Fitting a minibinder to a helical site on Q553D3

How can a binder cover hydrophobic side chains while satisfying the charges beside them? That was the problem posed by a largely helical site on the protein with UniProt accession Q553D3, where isoleucines and a phenylalanine lay among acidic, basic and neutral polar residues.

Target sequence: NRFKSVNELYSTELSYLNSLLILRDFYFIPMEVEARVTKLFKSEEINKVFSNLKSILQISTEITHLLEERLSVSPVKIGDIFVKFAPIFKIYVEYVNNFDKVAPQLKAMTENPQSKKFFSEQRNKSRVATDINSLLIMPVQRCPRYELLLREILKHTQEDHVEFKNIKSAYESIKDINKYINDR

Starting binder, 95 residues: GSRVKILVIVMGDSPEKLREFAERIIEEARELAEKLGGKIEVVVTVDGKRLLIVIRVEGLTPEEAKEIAERLKELAEELAKKLGLEVYIIVEIEK

Structure prediction before any mutation:
């Protein structure tokens, strides 16, 4: 039903945000510290791995907060969020276009035993079984998943529902953005 | 009371102009919040050729929240145009 599909959009956004926070708190920030203190990493290596992660994280943070607020009020209205954010998702182009370089960069870095130890230690501290590569692909997958989630919500939204026009507009806007990202 | 959230994403090739944009928007937001007795929070994310600025003001009446939102949106649009920057603005007024 519609309510389940809207809750899935929120729950997967929260899960996505948590994954981005793990990347920031257990990898990005500690790697920047090591780059400054021990010179274990170079700034250019860190930037190649993470690209514009900070922007993506902030956007997901704001979407998560808006979804939480909207889910606490009846009737639940979330389509306008995605209509408003769709143009901003163009920043995902940079991340997606950089992604082919990430795995080779990480492999090159982990040939250094100290770096390999660092990544192992940070994974243990995060207490998440997923390795950094599996976390880093998540932004590549998120916009396509928004499209599928919005299509499912639209499927369960009757034409006379107050949210029908906005959900339809959100779906079409995200669909256009995914084409834009794919064409770049 | 009411809370306003403004997300401003500004992009351009000039770090100096991006900095000027951020300083002007944040200064105005702080002045408006102080004048109206609101509590302000600002988060700035710098990421290459973009700034993401989140401004939250709490403790406002609904009319005050609308006023701040309109004033900051207008300033952001005018300043982006003046400085040759691309801008996207999302405004949310919360209860």
């Amino acid at each position: 039903n519609r309510f389940k599909s809207v809750n899935e959009l929120y729950s997967t956004e929260l899960s996505y945000l948590n994954s981005l926070l793990i990347l920031r708190d257990f990898y990005f920030i500690p790697m920047e510290v090591e780059a400054r203190v021990t010179k274990l990493f170079k700034s250019e290596e860190i930037n190649k791995v993470f690209s514009n992660l900070k922007s993506i994280l902030q956007i997901s943070t704001e979407i998560t907060h808006l979804l939480e607020e909207r889910l606490s009020v009846s009737p639940v209205k979330i389509g306008d969020i995605f209509v408003k954010f769709a143009p901003i998702f163009k920043i995902y182009v940079e991340y997606v276009n950089n992604f082919d370089k990430v795995a080779p960069q990480l492999k090159a870095m982990t040939e250094n035993p100290q770096s390999k130890k660092f990544f192992s230690e940070q994974r243990n501290k995060s207490r998440v079984a997923t390795d950094i590569n599996s976390l880093l692909i998540m932004p590549v997958q998120r916009c396509p998943r928004y499209e599928l989630l919005l299509r499912e919500i639209l499927k369960h939204t009757q034409e006379d529902h107050v949210e029908f026009k906005n959900i339809k507009s959100a779906y079409e806007s995200i669909k256009d953005i995914n084409k834009y990202i794919n064409d770049r | 009371g009411s809370r306003v959230k403004i997300l401003v994403i500004v992009m351009g090739d000039s770090p100096e102009k991006l900095r000027e944009f951020a300083e002007r928007i944040i200064e105005e937001a702080r002045e408006l919040a102080e004048k109206l007795g609101g509590k302000i929070e600002v988060v700035v994310t710098v990421d290459g050729k973009r700034l993401l600025i989140v401004i939250r003001v709490e403790g406002l009446t609904p009319e005050e929240a609308k006023e701040i939102a309109e004033r900051l949106k207008e300033l952001a649009e005018e300043l982006a145009k003046k400085l040759g920057l691309e801008v996207y603005i999302i405004v949310e007024i919360e209860k």

All structures and binding effects described here were inferred by computation, not observed in experiments.

The binder met the target with four strands. Its Leu7, Ile9, Tyr88 and Ile90 covered the patch around target Phe85 and Ile88, while its Lys5 and Arg56 paired with target Glu62. Each candidate carried script-chosen edits to the best binder so far, called the parent, and was compared with it.

1. The first candidate, p.Val46Glu/p.Arg56Thr, was predicted to be tolerated, without displacing the parent. Binder position 46 kept its hydrogen bond to target Lys54, made through the backbone. Threonine gave up the salt bridge to target Glu62, perhaps cheaply because binder Lys5 still engaged that residue.

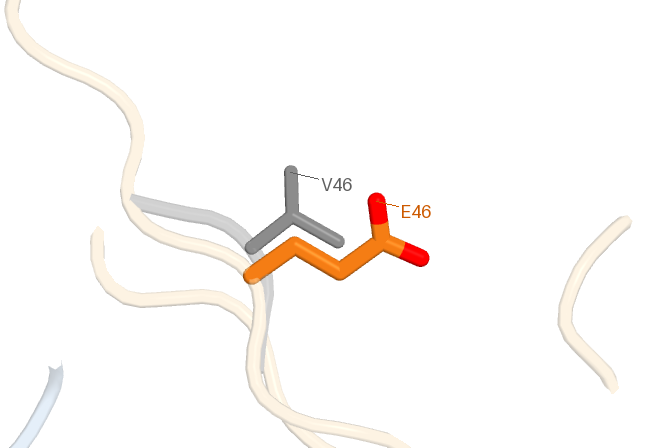
The p.Val46Glu edit, with no target residue near enough to draw; close-ups show old side chains in gray, new ones in orange and target residues in blue. These views use one predicted model apiece and draw its polar contacts as dashes; a bond that most other predictions lack is treated as absent in the text.

2. Alone, p.Val46Glu left predicted binding about level, and the parent stayed. Glutamate only grazed target Lys54, and binder Asp47 lost some contact with target Ser55. The added charge had found no evident partner.

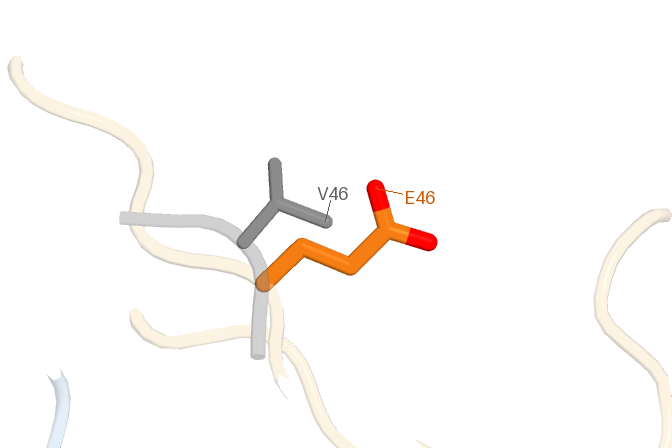
The p.Val46Glu edit, with no target residue within drawing range.

3. The pair p.Val54Tyr/p.Arg56His was predicted to be severely damaging and was dropped. In the parent, valine lay against target Gln58 and Glu62, and arginine paired with the latter. The candidate could not be placed reliably on the target. Since losing that arginine had been tolerated, crowding by tyrosine was a plausible cause, though neither edit was isolated.

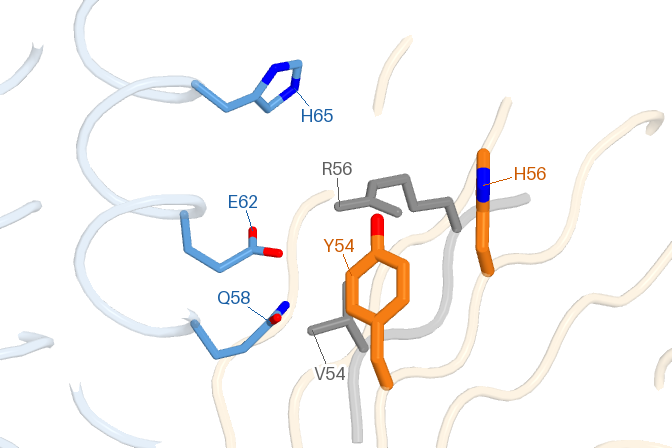
The p.Val54Tyr/p.Arg56His edits beside target Gln58, Glu62 and His65.

4. With p.Ile25Val/p.Glu31Lys, predicted binding was stronger, and this candidate became the parent. Both positions sat in the binder's first helix, without persistent target contact before or after, so the contacts did not explain the gain.

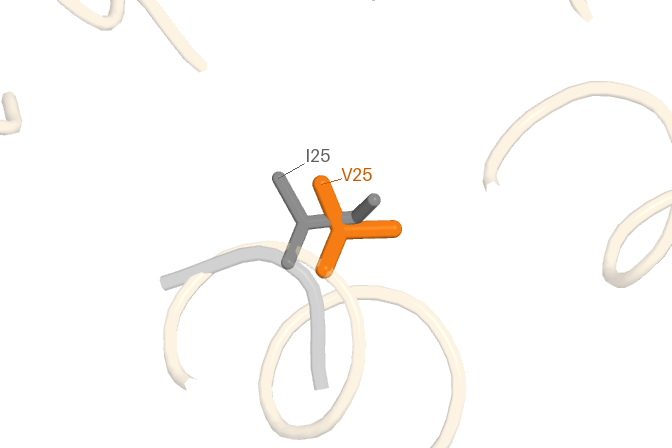
The p.Ile25Val edit, with no target residue close enough to show.

5. Next, p.Glu41Thr/p.Val46Glu/p.Lys49Asn/p.Arg56Thr/p.Leu72Phe gave a slight predicted gain and was carried forward. Binder position 56 again lost its bridge to target Glu62, and position 46 kept its backbone bond to target Lys54. The other three had no lasting contact with the target, and no single edit could be credited.

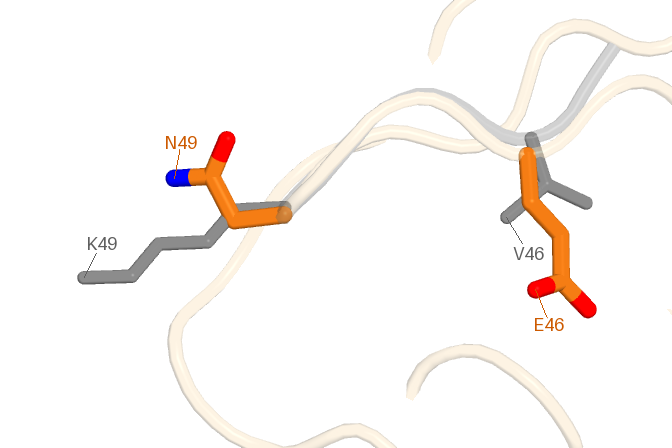
The p.Val46Glu/p.Lys49Asn edits, with no target residue near enough to draw.

6. The candidate p.Leu52Met/p.Phe72Leu was inferior by the score and was discarded. On the third strand, methionine touched target Ser55 and Gln58 as leucine had, but binder Thr45 lost its packing against target Lys54. Methionine's flexibility may have been costly, although the reversion in the binder's second helix confounded that reading.

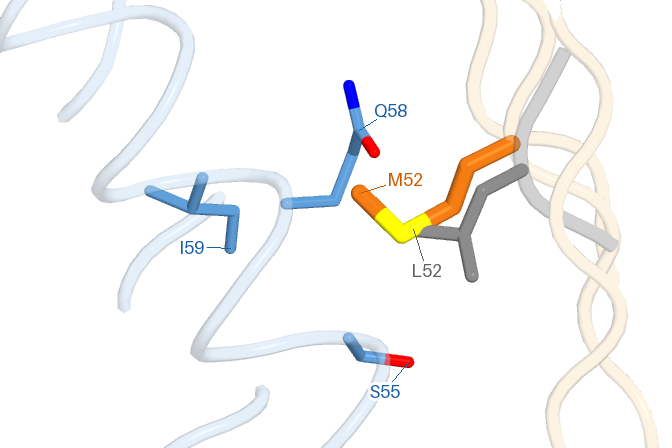
The p.Leu52Met edit beside target Ser55, Gln58 and Ile59.

7. For p.Val54Thr/p.Phe72Leu, the predicted effect was negative, so the parent remained. Valine had brushed target Gln58 and Glu62; threonine brushed only the former. Elsewhere, binder Glu92 lost its bridge to target Arg70. A hydroxyl may have been poorly satisfied here, but its effect was not tested alone.

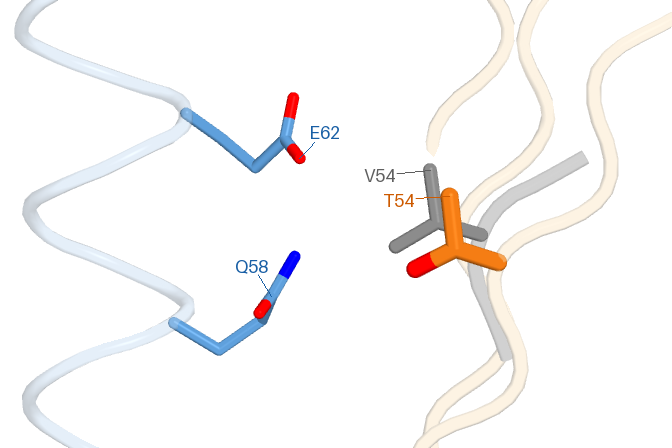
The p.Val54Thr edit beside target Gln58 and Glu62.

8. Predicted binding was weaker with p.Lys5Met/p.Phe72Leu, which was set aside. On the first strand, lysine's salt bridge to target Glu62 gave way to glancing contacts with target Glu62 and Leu66. With binder Arg56 already gone, this probably deprived the carboxylate of its remaining positive partner.

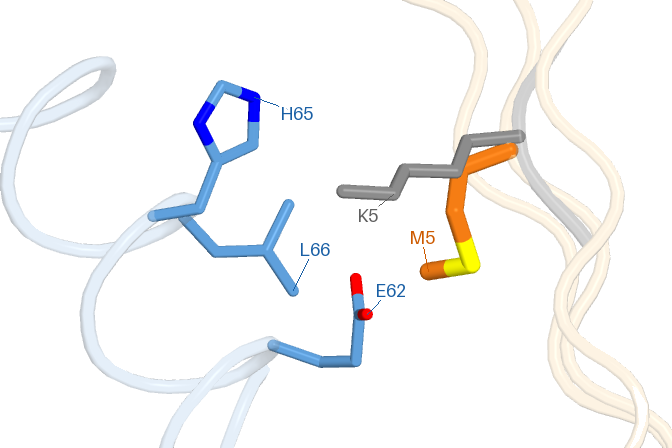
The p.Lys5Met edit beside target Glu62, His65 and Leu66.

9. The candidate p.Ile9Leu/p.Phe72Leu was slightly superior by the score and became the parent. Binder position 9 shifted from target Ile59 to target Ile88 and Ile91, keeping hydrocarbon against hydrocarbon. Because the same reversion accompanied the preceding three losses, their interface edits now looked the likelier causes.

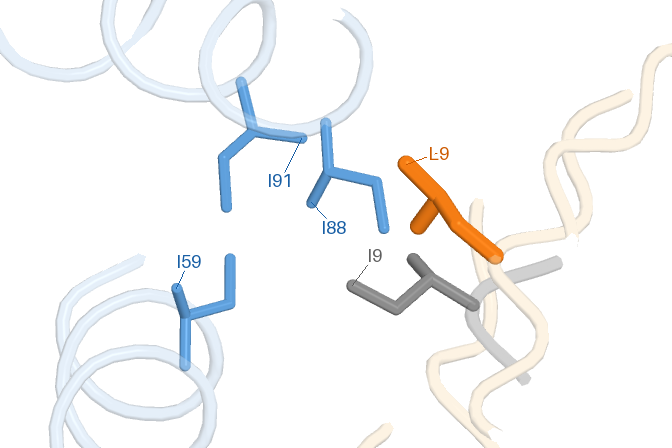
The p.Ile9Leu edit among target Ile59, Ile88 and Ile91.

10. The pair p.Lys5Arg/p.Leu9Ile was predicted to be advantageous and was kept. Arginine preserved the bridge to target Glu62 and also reached target His65, while isoleucine retained contact with target Ile88 and Ile91. The broader guanidinium group may have helped, as may renewed packing by binder Arg50, Leu52 and Tyr88.

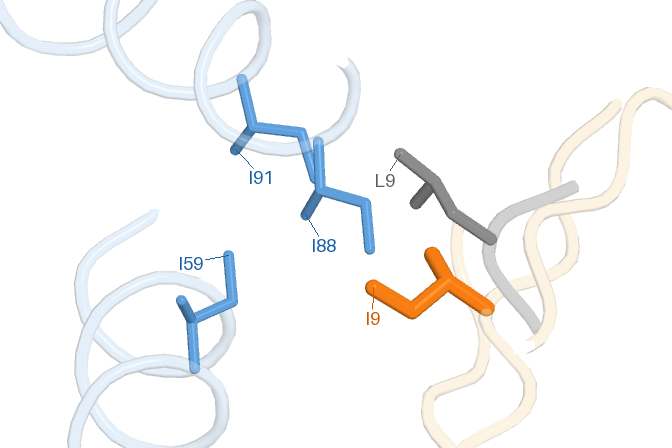
The p.Leu9Ile edit among target Ile59, Ile88 and Ile91.

11. With p.Arg5Lys/p.Ile9Phe came a large predicted loss, and the parent stood. Lysine held target Glu62 but not His65. Phenylalanine still met target Ile88 and Ile91, yet binder Thr45, Arg50 and Leu52 each lost packing. Lysine had served in earlier parents, suggesting that the rigid ring was too bulky here.

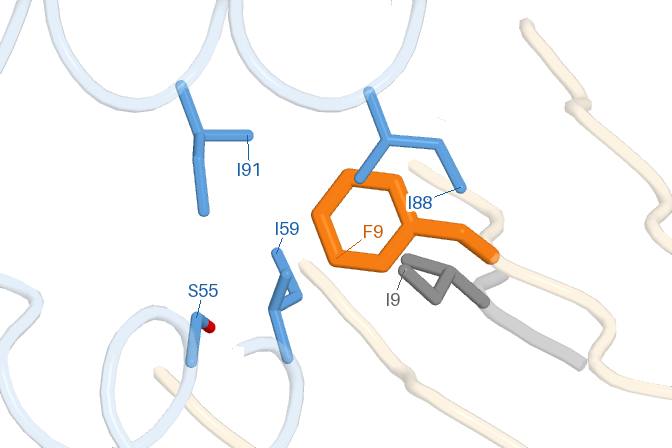
The p.Ile9Phe edit among target Ser55, Ile59, Ile88 and Ile91.

12. The predicted effect of p.Arg5Lys/p.Leu7Ile/p.Met11Glu/p.Leu52Phe/p.Glu94Arg was positive, and all five edits were adopted. Binder Phe52 kept leucine's contacts and added target Ile59. On the fourth strand, binder Arg94 replaced a like-charge encounter with a salt bridge to target Glu69. Meanwhile, binder positions 5 and 7 lost target His65 and Phe85, respectively, and position 11 stayed out of steady contact. Fuller packing and better charge pairing were plausible contributors, but could not be separated.

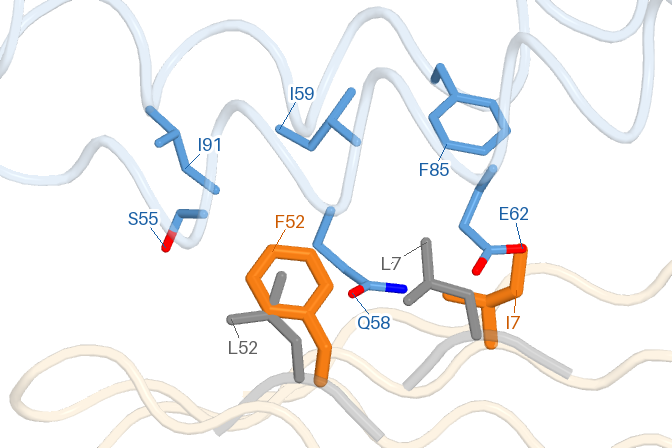
The p.Leu52Phe/p.Leu7Ile edits with target Ser55, Gln58, Ile59, Glu62, Phe85 and Ile91.

13. The candidate p.Ile7Phe/p.Val8Ile was comparable by the score and was not retained. The ring added target Gln58 and Phe85 to the existing Glu62 contact, while binder position 8 remained uninvolved. Binder Phe52 lost target Ile59, possibly offsetting the new packing.

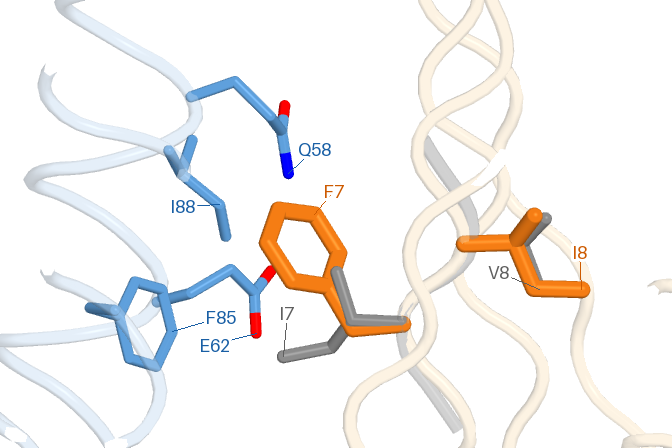
The p.Ile7Phe/p.Val8Ile edits with target Gln58, Glu62, Phe85 and Ile88.

14. For p.Lys5Arg/p.Ile7Leu/p.Glu92Met, predicted binding was far weaker, leaving the parent in place. Arginine regained target His65, and leucine traded target Glu62 for Phe85; both side chains had served in an earlier parent. Methionine lay against target Leu66 and Lys84 but could not replace glutamate's bridges to target Arg70 and Lys84, the likeliest source of the loss.

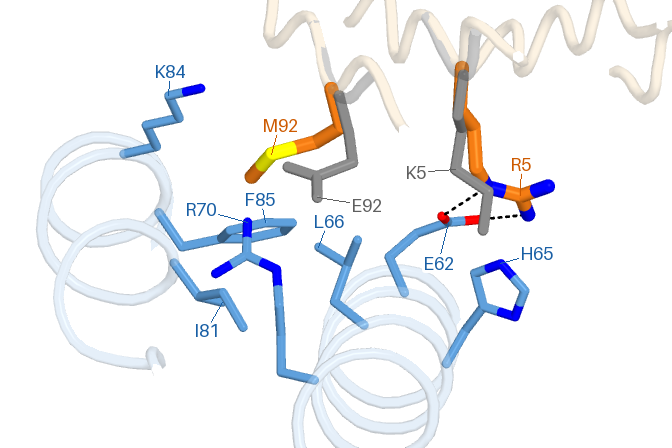
The p.Glu92Met/p.Lys5Arg edits with target residues including Glu62, His65, Leu66, Arg70 and Lys84.

15. Together, p.Lys5Arg/p.Ile7Phe/p.Ile9Met were predicted to be tolerated, but were not adopted. The new side chains added target His65, Phe85 and Ile91, respectively, while binder Asp47, Phe52 and Val54 lost packing. Contact seemed to have been redistributed without net benefit.

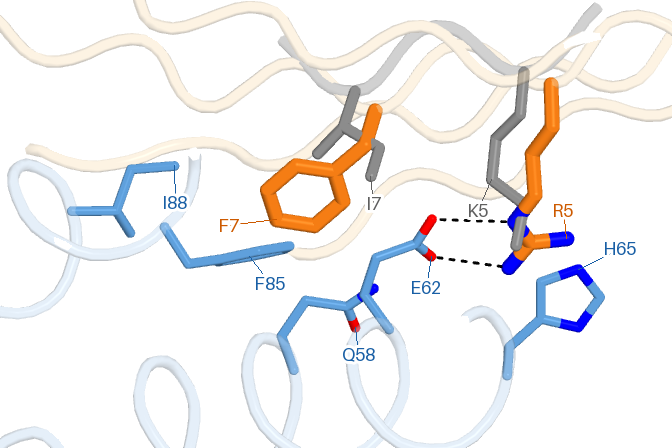
The p.Ile7Phe/p.Lys5Arg edits with target Gln58, Glu62, His65, Phe85 and Ile88.

16. By itself, p.Ile7Phe had a roughly neutral predicted effect, and the parent was kept. Again the ring reached target Gln58 and Phe85, and again binder Phe52 lost target Ile59. That recurring trade suggested that the two rings could not both settle fully against the target.

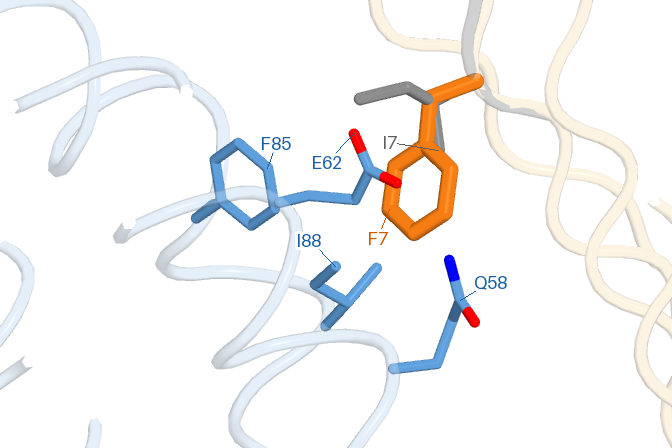
The p.Ile7Phe edit with target Gln58, Glu62, Phe85 and Ile88.

17. With p.Lys5Arg/p.Val43Glu, predicted binding was essentially unchanged, and the parent stayed. Arginine kept the bridge to target Glu62 and added target His65, while binder position 43 had no stable contact in either form. Reaching the histidine evidently did not guarantee a gain.

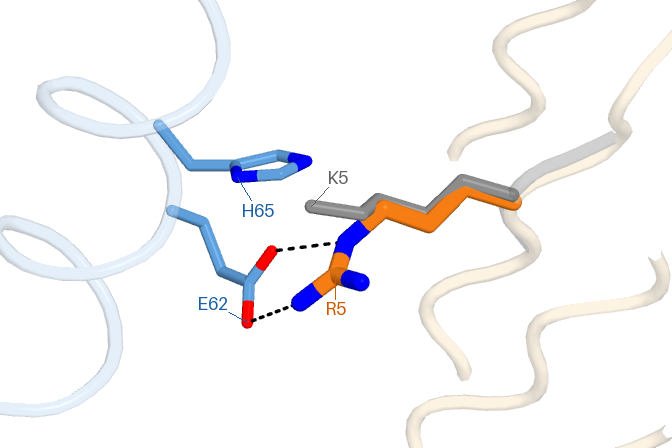
The p.Lys5Arg edit beside target Glu62 and His65.

The best design overall was candidate 12, far superior to the start by the score, with a confidently predicted interface.

Final sequence: GSRVKIIVIVEGDSPEKLREFAERVIEEARKLAEKLGGKITVVVTEDGNRLFIVITVEGLTPEEAKEIAERLKELAEELAKKLGLEVYIIVEIRK

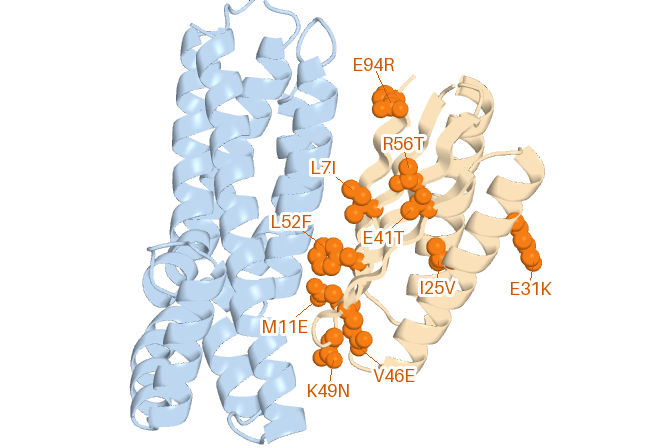
The final complex, with the target pale blue, the binder pale orange and side chains differing from the start as orange spheres.

What, then, did this target want? The predictions favored complementary charges: lysine or arginine at binder position 5 for target Glu62, and glutamate at binder position 92 for target Arg70 and Lys84. Binder Arg94 opposite target Glu69, and binder Phe52 reaching target Ile59, were favored as part of a group of edits.

For packing, they favored an aliphatic side chain at binder position 9 and a small nonpolar valine at 54, while position 7 accepted leucine, isoleucine or phenylalanine. Binder Tyr88 and Ile90 covered the patch around target Ile88, and binder Asp47 and Arg50 hydrogen-bonded to target Ser55, though none of these four was varied. With the caution that these edits came in combinations, the predictions argued against removing the charge at binder position 5 or 92, an aromatic ring at 9 or 54, threonine at 54, and methionine at 52.